# Shaping a nanobody against a Hymenobacter STAS domain protein

The starting design was a nanobody (VHH) modelled against a STAS domain-containing protein from Hymenobacter.

Target sequence: MPAQTLTIQFGGPPTNQGISVRGTCTTAEEAQCLQEALAKAIARGSDTLWVDCQQLRSVSYVGQQAIFQAEQQARLAHLIIYWCGMSSALIQELSATGLYLLLRSLPATRYQGPESVRQGRATVFEC

Starting nanobody: EVQLVESGGGVVQPGGSLRLSCVASRIILSATLMAWYRQTPGNQRDWLATIESDGITEYADSVKGRFTVSRDNAKNTVYLQMNSLRPEDTALYYCRDEINMYWGQGTLVTVSS

In silico complex, binder last:
């Protein structure tokens, strides 16, 4: 059921930036959108990127490829991505492909990015 | 396609004030994340201030308390009010659409006695 489309918000200064990812990342278009948002944040920031995953239900294989590519880009840029608040169902999904082992995952309570992003008040990223 | 045009730069004495403007075409500034940066010769562009779509602002420590970013939606314009200017504030000032990654052309601010 495509009732929960992918929604991405981006906010905060370059020194403490965040992205929220909500819904499901299922289609190639959604995966491309996710890849673009992550790539732009990585290109803008200096040290860290905070990703709020509390409302991220599922990520298909193409979306997982986007996440893997973002992690590779971040490593080249000497930037750390923190993936916060993944559900146990999502962790299982990412573990099945081995992707989870490559991610710095934190509980939602450890999110240190902008509150506007976590609260849904940040700018919606348009693809 | 998107154009950002800064203006309001000039020469001012230390302690003085200037207001910079950034007028946008082909985007709605209240629907994007806007920022001000500055650049001195031979250095990278430094982030100064950000204004979110909901109006929340953030500032670099070097300008906090002296600079204020604001937005006038009717004019599709973002402002940078610069008070208590110092010689180290001399730079080329840019606005940027952070979501679409567009830069303005810059406006020069010179602070000299």

Residues are numbered sequentially along each chain, not by an antibody scheme. The structures and binding effects described here, however plausible, were computed rather than measured.

The binder's L33, in CDR1, rested on target F10, and its framework residue W47 lay against target P13 and P14. In CDR2, E52 hydrogen-bonded to target S116 and the G12 backbone, S53 hydrogen-bonded to target T123, D54 formed a salt bridge with target R121, and E58 leaned on target P13. In CDR3, E98 paired with target R44, I99 nestled against target F10, T123 and F125, and M101 lay along target K40.

## 1. Position 50

Changing T to L at position 50, in CDR2, was predicted to strengthen binding. Threonine had only grazed target P13 and P14, whereas the longer leucine settled against G12 and P13. Binder E52 also gained a hydrogen bond to target T123, and binder I56 met target R121. These gains may have outweighed the new proximity of two positive charges, binder R96 and target R44. This design became the running best.

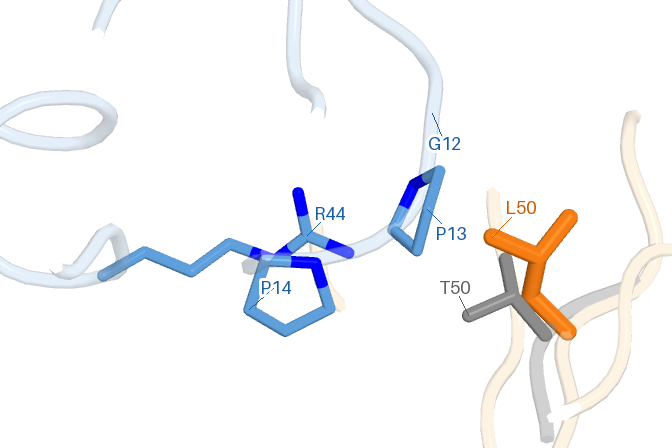
T to L at position 50 near target G12, P13 and P14, with the old side chain gray, the new one orange and target residues blue. Throughout, dashed lines are the polar contacts of just the one model drawn; the text goes by what most predictions agree on, which may be fewer bonds.

## 2. Positions 53 and 100

Together, S to P at position 53 (CDR2) and N to W at position 100 (CDR3) were predicted to weaken binding greatly. S53 had hydrogen-bonded to target T123 through both backbone and side chain, while N100 had just brushed target K40. No reliable pose emerged. Proline lacks both a hydroxyl and a backbone NH, but tryptophan's bulk could also have been responsible.

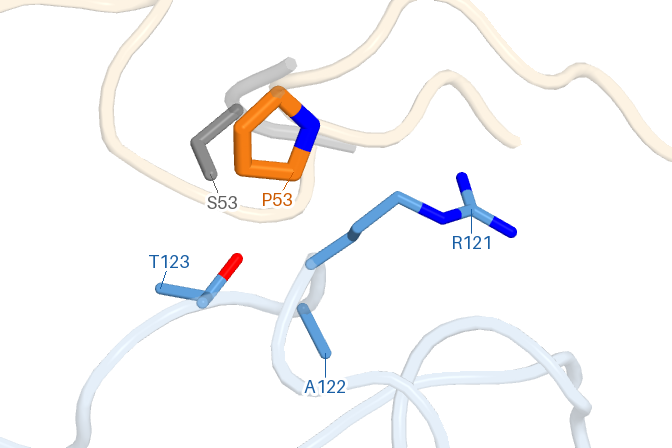
S to P at position 53, with target R121, A122 and T123.

## 3. Positions 33 and 56

L to I at position 33, with I to V at position 56, left predicted binding about the same. Isoleucine still covered target F10, while the shorter valine in CDR2 hardly reached target R121. Some hydrogen bonding to target T123 and the contact of binder L50 with target G12 disappeared at no evident cost. Neither change was kept.

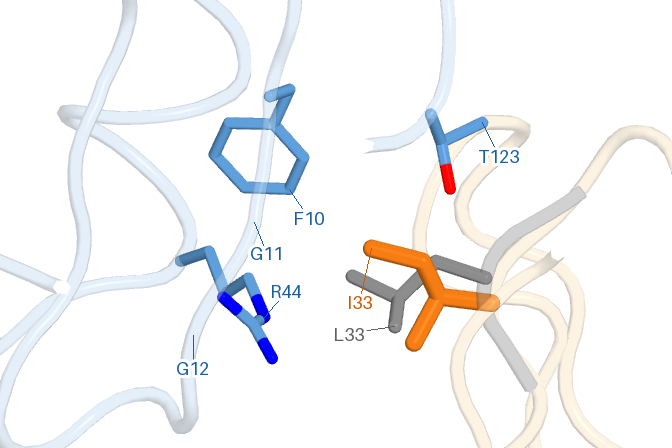
L to I at position 33, with target F10, G11 and G12.

## 4. Position 54

Predicted binding held steady after D to V at position 54. The salt bridge to target R121 gave way to a glancing contact, and binder I56 no longer rested on that arginine. The charge pair may have been worth little, as is common where water competes for the charges. The running best kept D54.

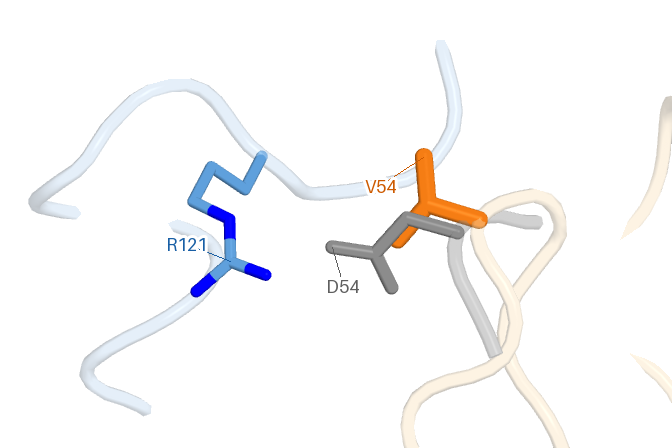
D to V at position 54, beside target R121.

## 5. Position 101

M to L at position 101 made little difference to predicted binding. Leucine lay against target K40 as methionine had, plausibly because either suits lysine's hydrocarbon stem, although the backbone of binder I99 lost its hydrogen bond to K40. The change was not carried forward.

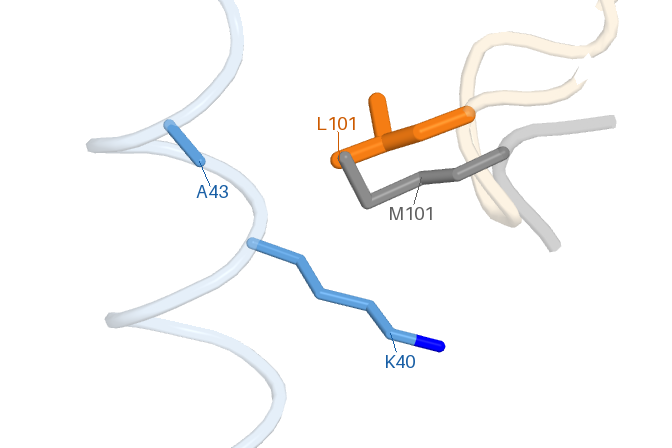
M to L at position 101, with target K40 and A43.

## 6. Positions 50 and 99

A design with L to G at position 50 and I to T at position 99 was predicted to weaken binding severely. It could not be placed confidently on the target. Glycine removed the side chain that had met target G12 and P13, and threonine put a polar group where isoleucine had touched target F10, T123 and F125. Either loss of nonpolar surface could have mattered.

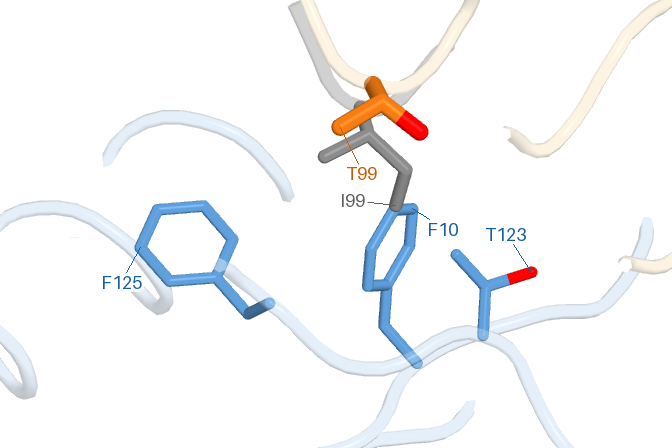
I to T at position 99, with target F10, T123 and F125.

## 7. Position 101

With M to D at position 101, predicted binding was essentially unchanged. Aspartate traded packing against target K40 for a salt bridge with it, while binder E52 lost its bond to target T123 and binder I56 its packing with target R121. The lysine seemed to accept either a nonpolar or an acidic neighbour. M101 stayed.

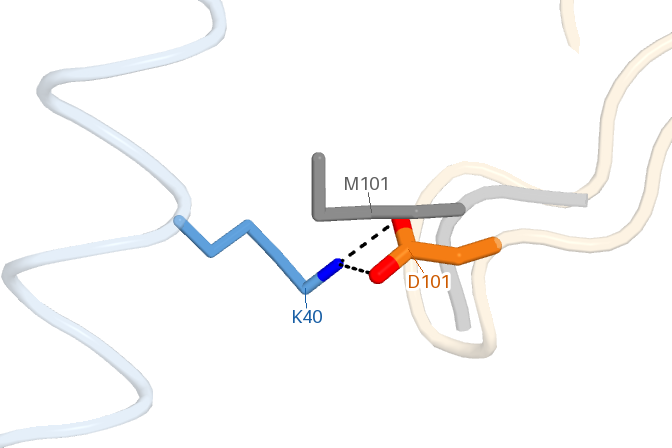
M to D at position 101, beside target K40.

## 8. Positions 53 and 98

Combining S to N at position 53 with E to P at position 98 was predicted to weaken binding sharply. S53 had bonded to target T123, and E98 had both lain against target R44 and paired with its charge. Proline cannot form that salt bridge and might have distorted CDR3, but with two changes and no trustworthy pose, the cause remained open.

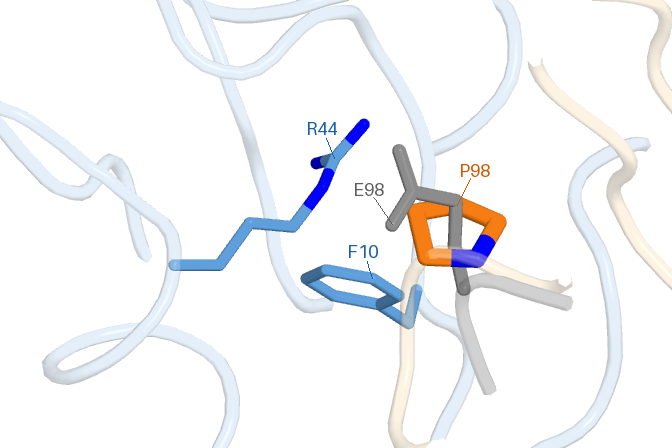
E to P at position 98, laid onto the earlier design's pose, with target F10 and R44.

## 9. Position 58

E to Y at position 58 was predicted to strengthen binding. In the running best, the glutamate had no lasting contact with the target, whereas tyrosine lay against target G12 and P13. Glycine and proline offer good surfaces for a flat aromatic ring. That gain apparently outweighed the loss of some hydrogen bonding to target T123 and of binder I56's packing with target R121. The new running best carried L50 and Y58.

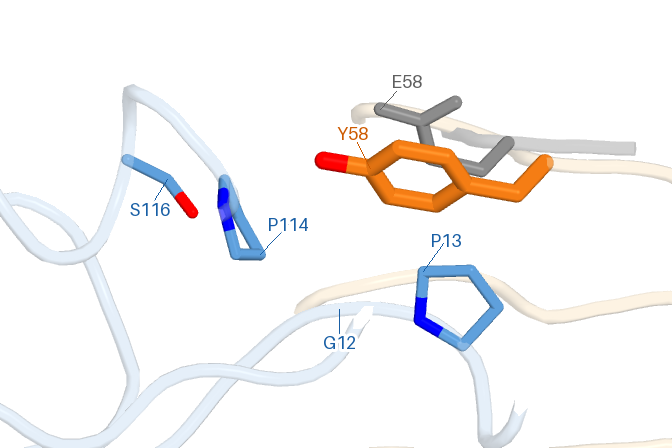
E to Y at position 58, with target G12, P13, P114 and S116.

## 10. Position 31

A to N at position 31, in CDR1, had no clear effect on predicted binding. Both residues only skimmed target T123, so the added amide seemed to find no partner. A31 was retained.

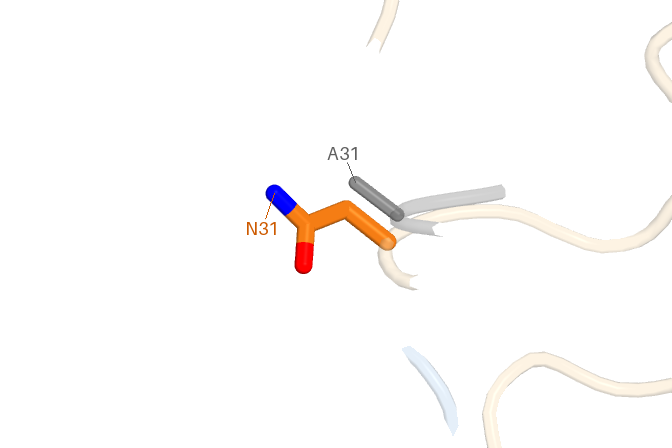
A to N at position 31, with no target residue near enough to draw.

## 11. Positions 32 and 58

T to S at position 32 (CDR1), together with Y to H at position 58, gave predicted binding level with the running best. The smaller ring stayed against target P13 but gave up G12, while position 32 went from a faint contact with target T123 to a backbone hydrogen bond. Gain and loss may have cancelled, and neither change was kept.

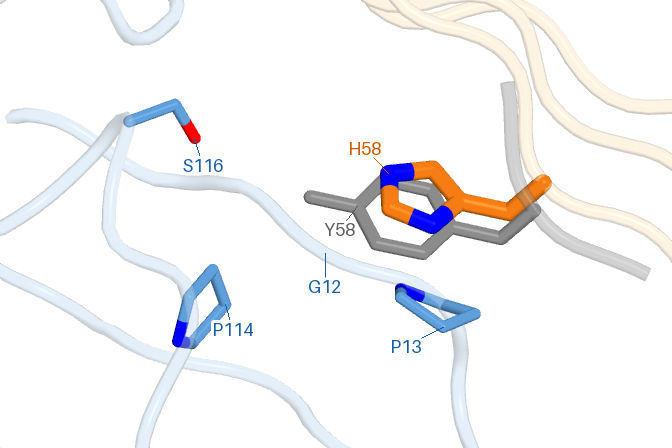
Y to H at position 58, with target G12, P13, P114 and S116.

## 12. Position 58

The change of Y to L at position 58 was predicted to weaken binding. Leucine scarcely reached target P13, where tyrosine had covered both G12 and P13. Elsewhere, binder Y37 gained contact with target P14, and binder L33 lost contact with target G11. Hydrophobicity alone appeared unable to replace the ring, and Y58 stayed.

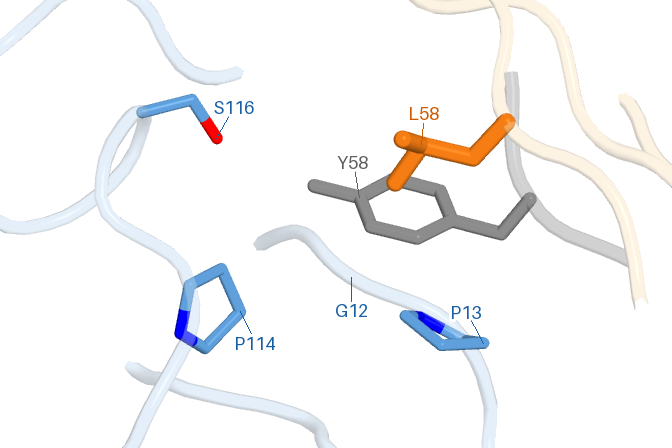
Y to L at position 58, with target G12, P13, P114 and S116.

## 13. Position 58

Y to W at position 58 was predicted to leave binding much as it was. Tryptophan held on to target P13 and touched P114 instead of G12, consistent with a site that suits large aromatic rings. The running best kept tyrosine.

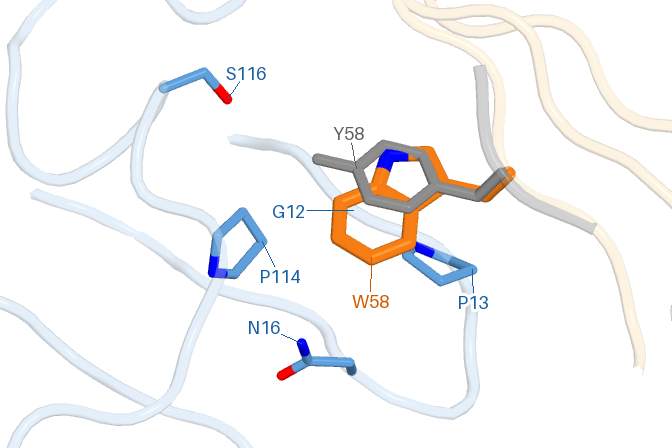
Y to W at position 58, with target G12, P13 and P114.

## 14. Positions 32 and 50

Pairing T to N at position 32 with L to T at position 50 was predicted to strengthen binding. Asparagine, like the threonine before it, only brushed target T123. The restored T50 rested on target P13 but lacked leucine's contact with G12. These contacts did not explain the gain, and neither change was tested alone on this design. Perhaps Y58, covering the same loop, had made leucine unnecessary. This became the running best, with N32, T50 and Y58.

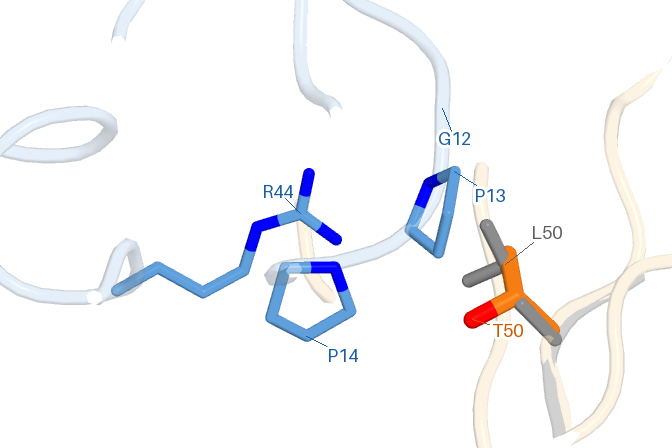
L to T at position 50, with target G12, P13 and P14.

## 15. Position 33

L to K at position 33 was predicted to weaken binding drastically. Leucine had sat against target F10 and G11, and the lysine design found no dependable pose. Since isoleucine had been tolerated here, the likely problem was burying a charge against a nonpolar patch. L33 remained.

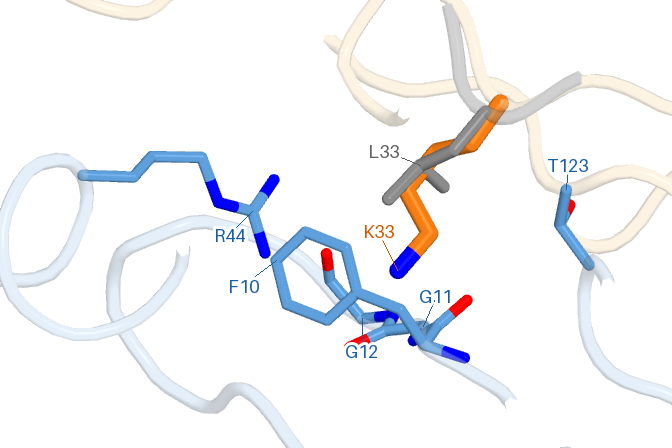
L to K at position 33, laid onto the earlier design's pose, with target F10, G11 and R44.

## 16. Positions 29 and 58

L to V at position 29 (CDR1) and Y to H at position 58 were together predicted to weaken binding. Neither residue at 29 engaged the target consistently. Histidine again kept target P13 and lost G12, while binder S53 gained a hydrogen bond to the backbone of target R121. The smaller ring may have been the cost, though an indirect effect of V29 could not be excluded. Both changes were dropped.

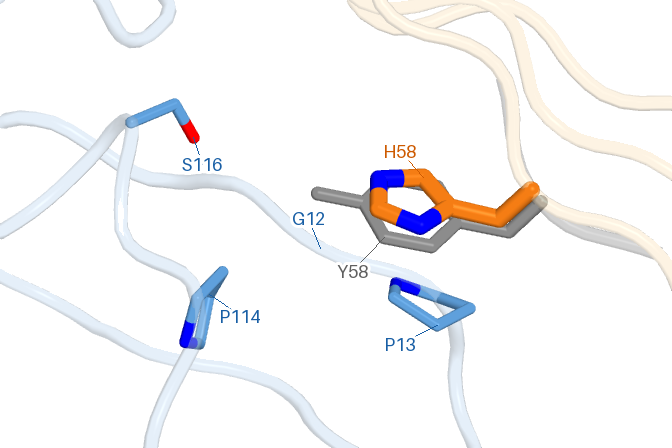
Y to H at position 58, near target G12, P13, P114 and S116.

## The overall best design and what the target wants

The overall best was design 14: EVQLVESGGGVVQPGGSLRLSCVASRIILSANLMAWYRQTPGNQRDWLATIESDGITYYADSVKGRFTVSRDNAKNTVYLQMNSLRPEDTALYYCRDEINMYWGQGTLVTVSS

It differed from the start by T to N at position 32 and E to Y at position 58. It was predicted to bind far more strongly, with moderate confidence in the modelled interface.

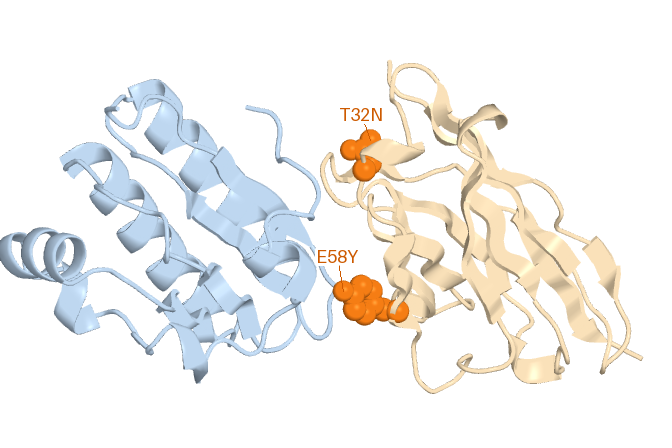
The whole final complex, with the target pale blue, the binder pale orange and side chains that differ from the start as orange spheres.

The predictions favored nonpolar cover for the target's stretch from F10 to P14. That meant an aliphatic side chain at binder position 33 and a large aromatic one, tyrosine or tryptophan, at 58, alongside the unvaried W47. With Y58 present, they preferred T50 and N32 as a pair.

The best design also kept hydrogen bonds from binder E52 and S53, acidic E98 against target R44, and hydrophobic I99 against target F10 and F125, though none of these was varied alone. Binder positions 31, 54, 56 and 101 tolerated the changes tried, and the salt bridges at 54 and 101 brought no clear predicted benefit.

The predictions argued against lysine at 33 and leucine at 58, and left histidine at 58 doubtful. They also strongly disfavored the paired changes that put proline at 53 or 98, or that stripped nonpolar surface from 50 and 99 together.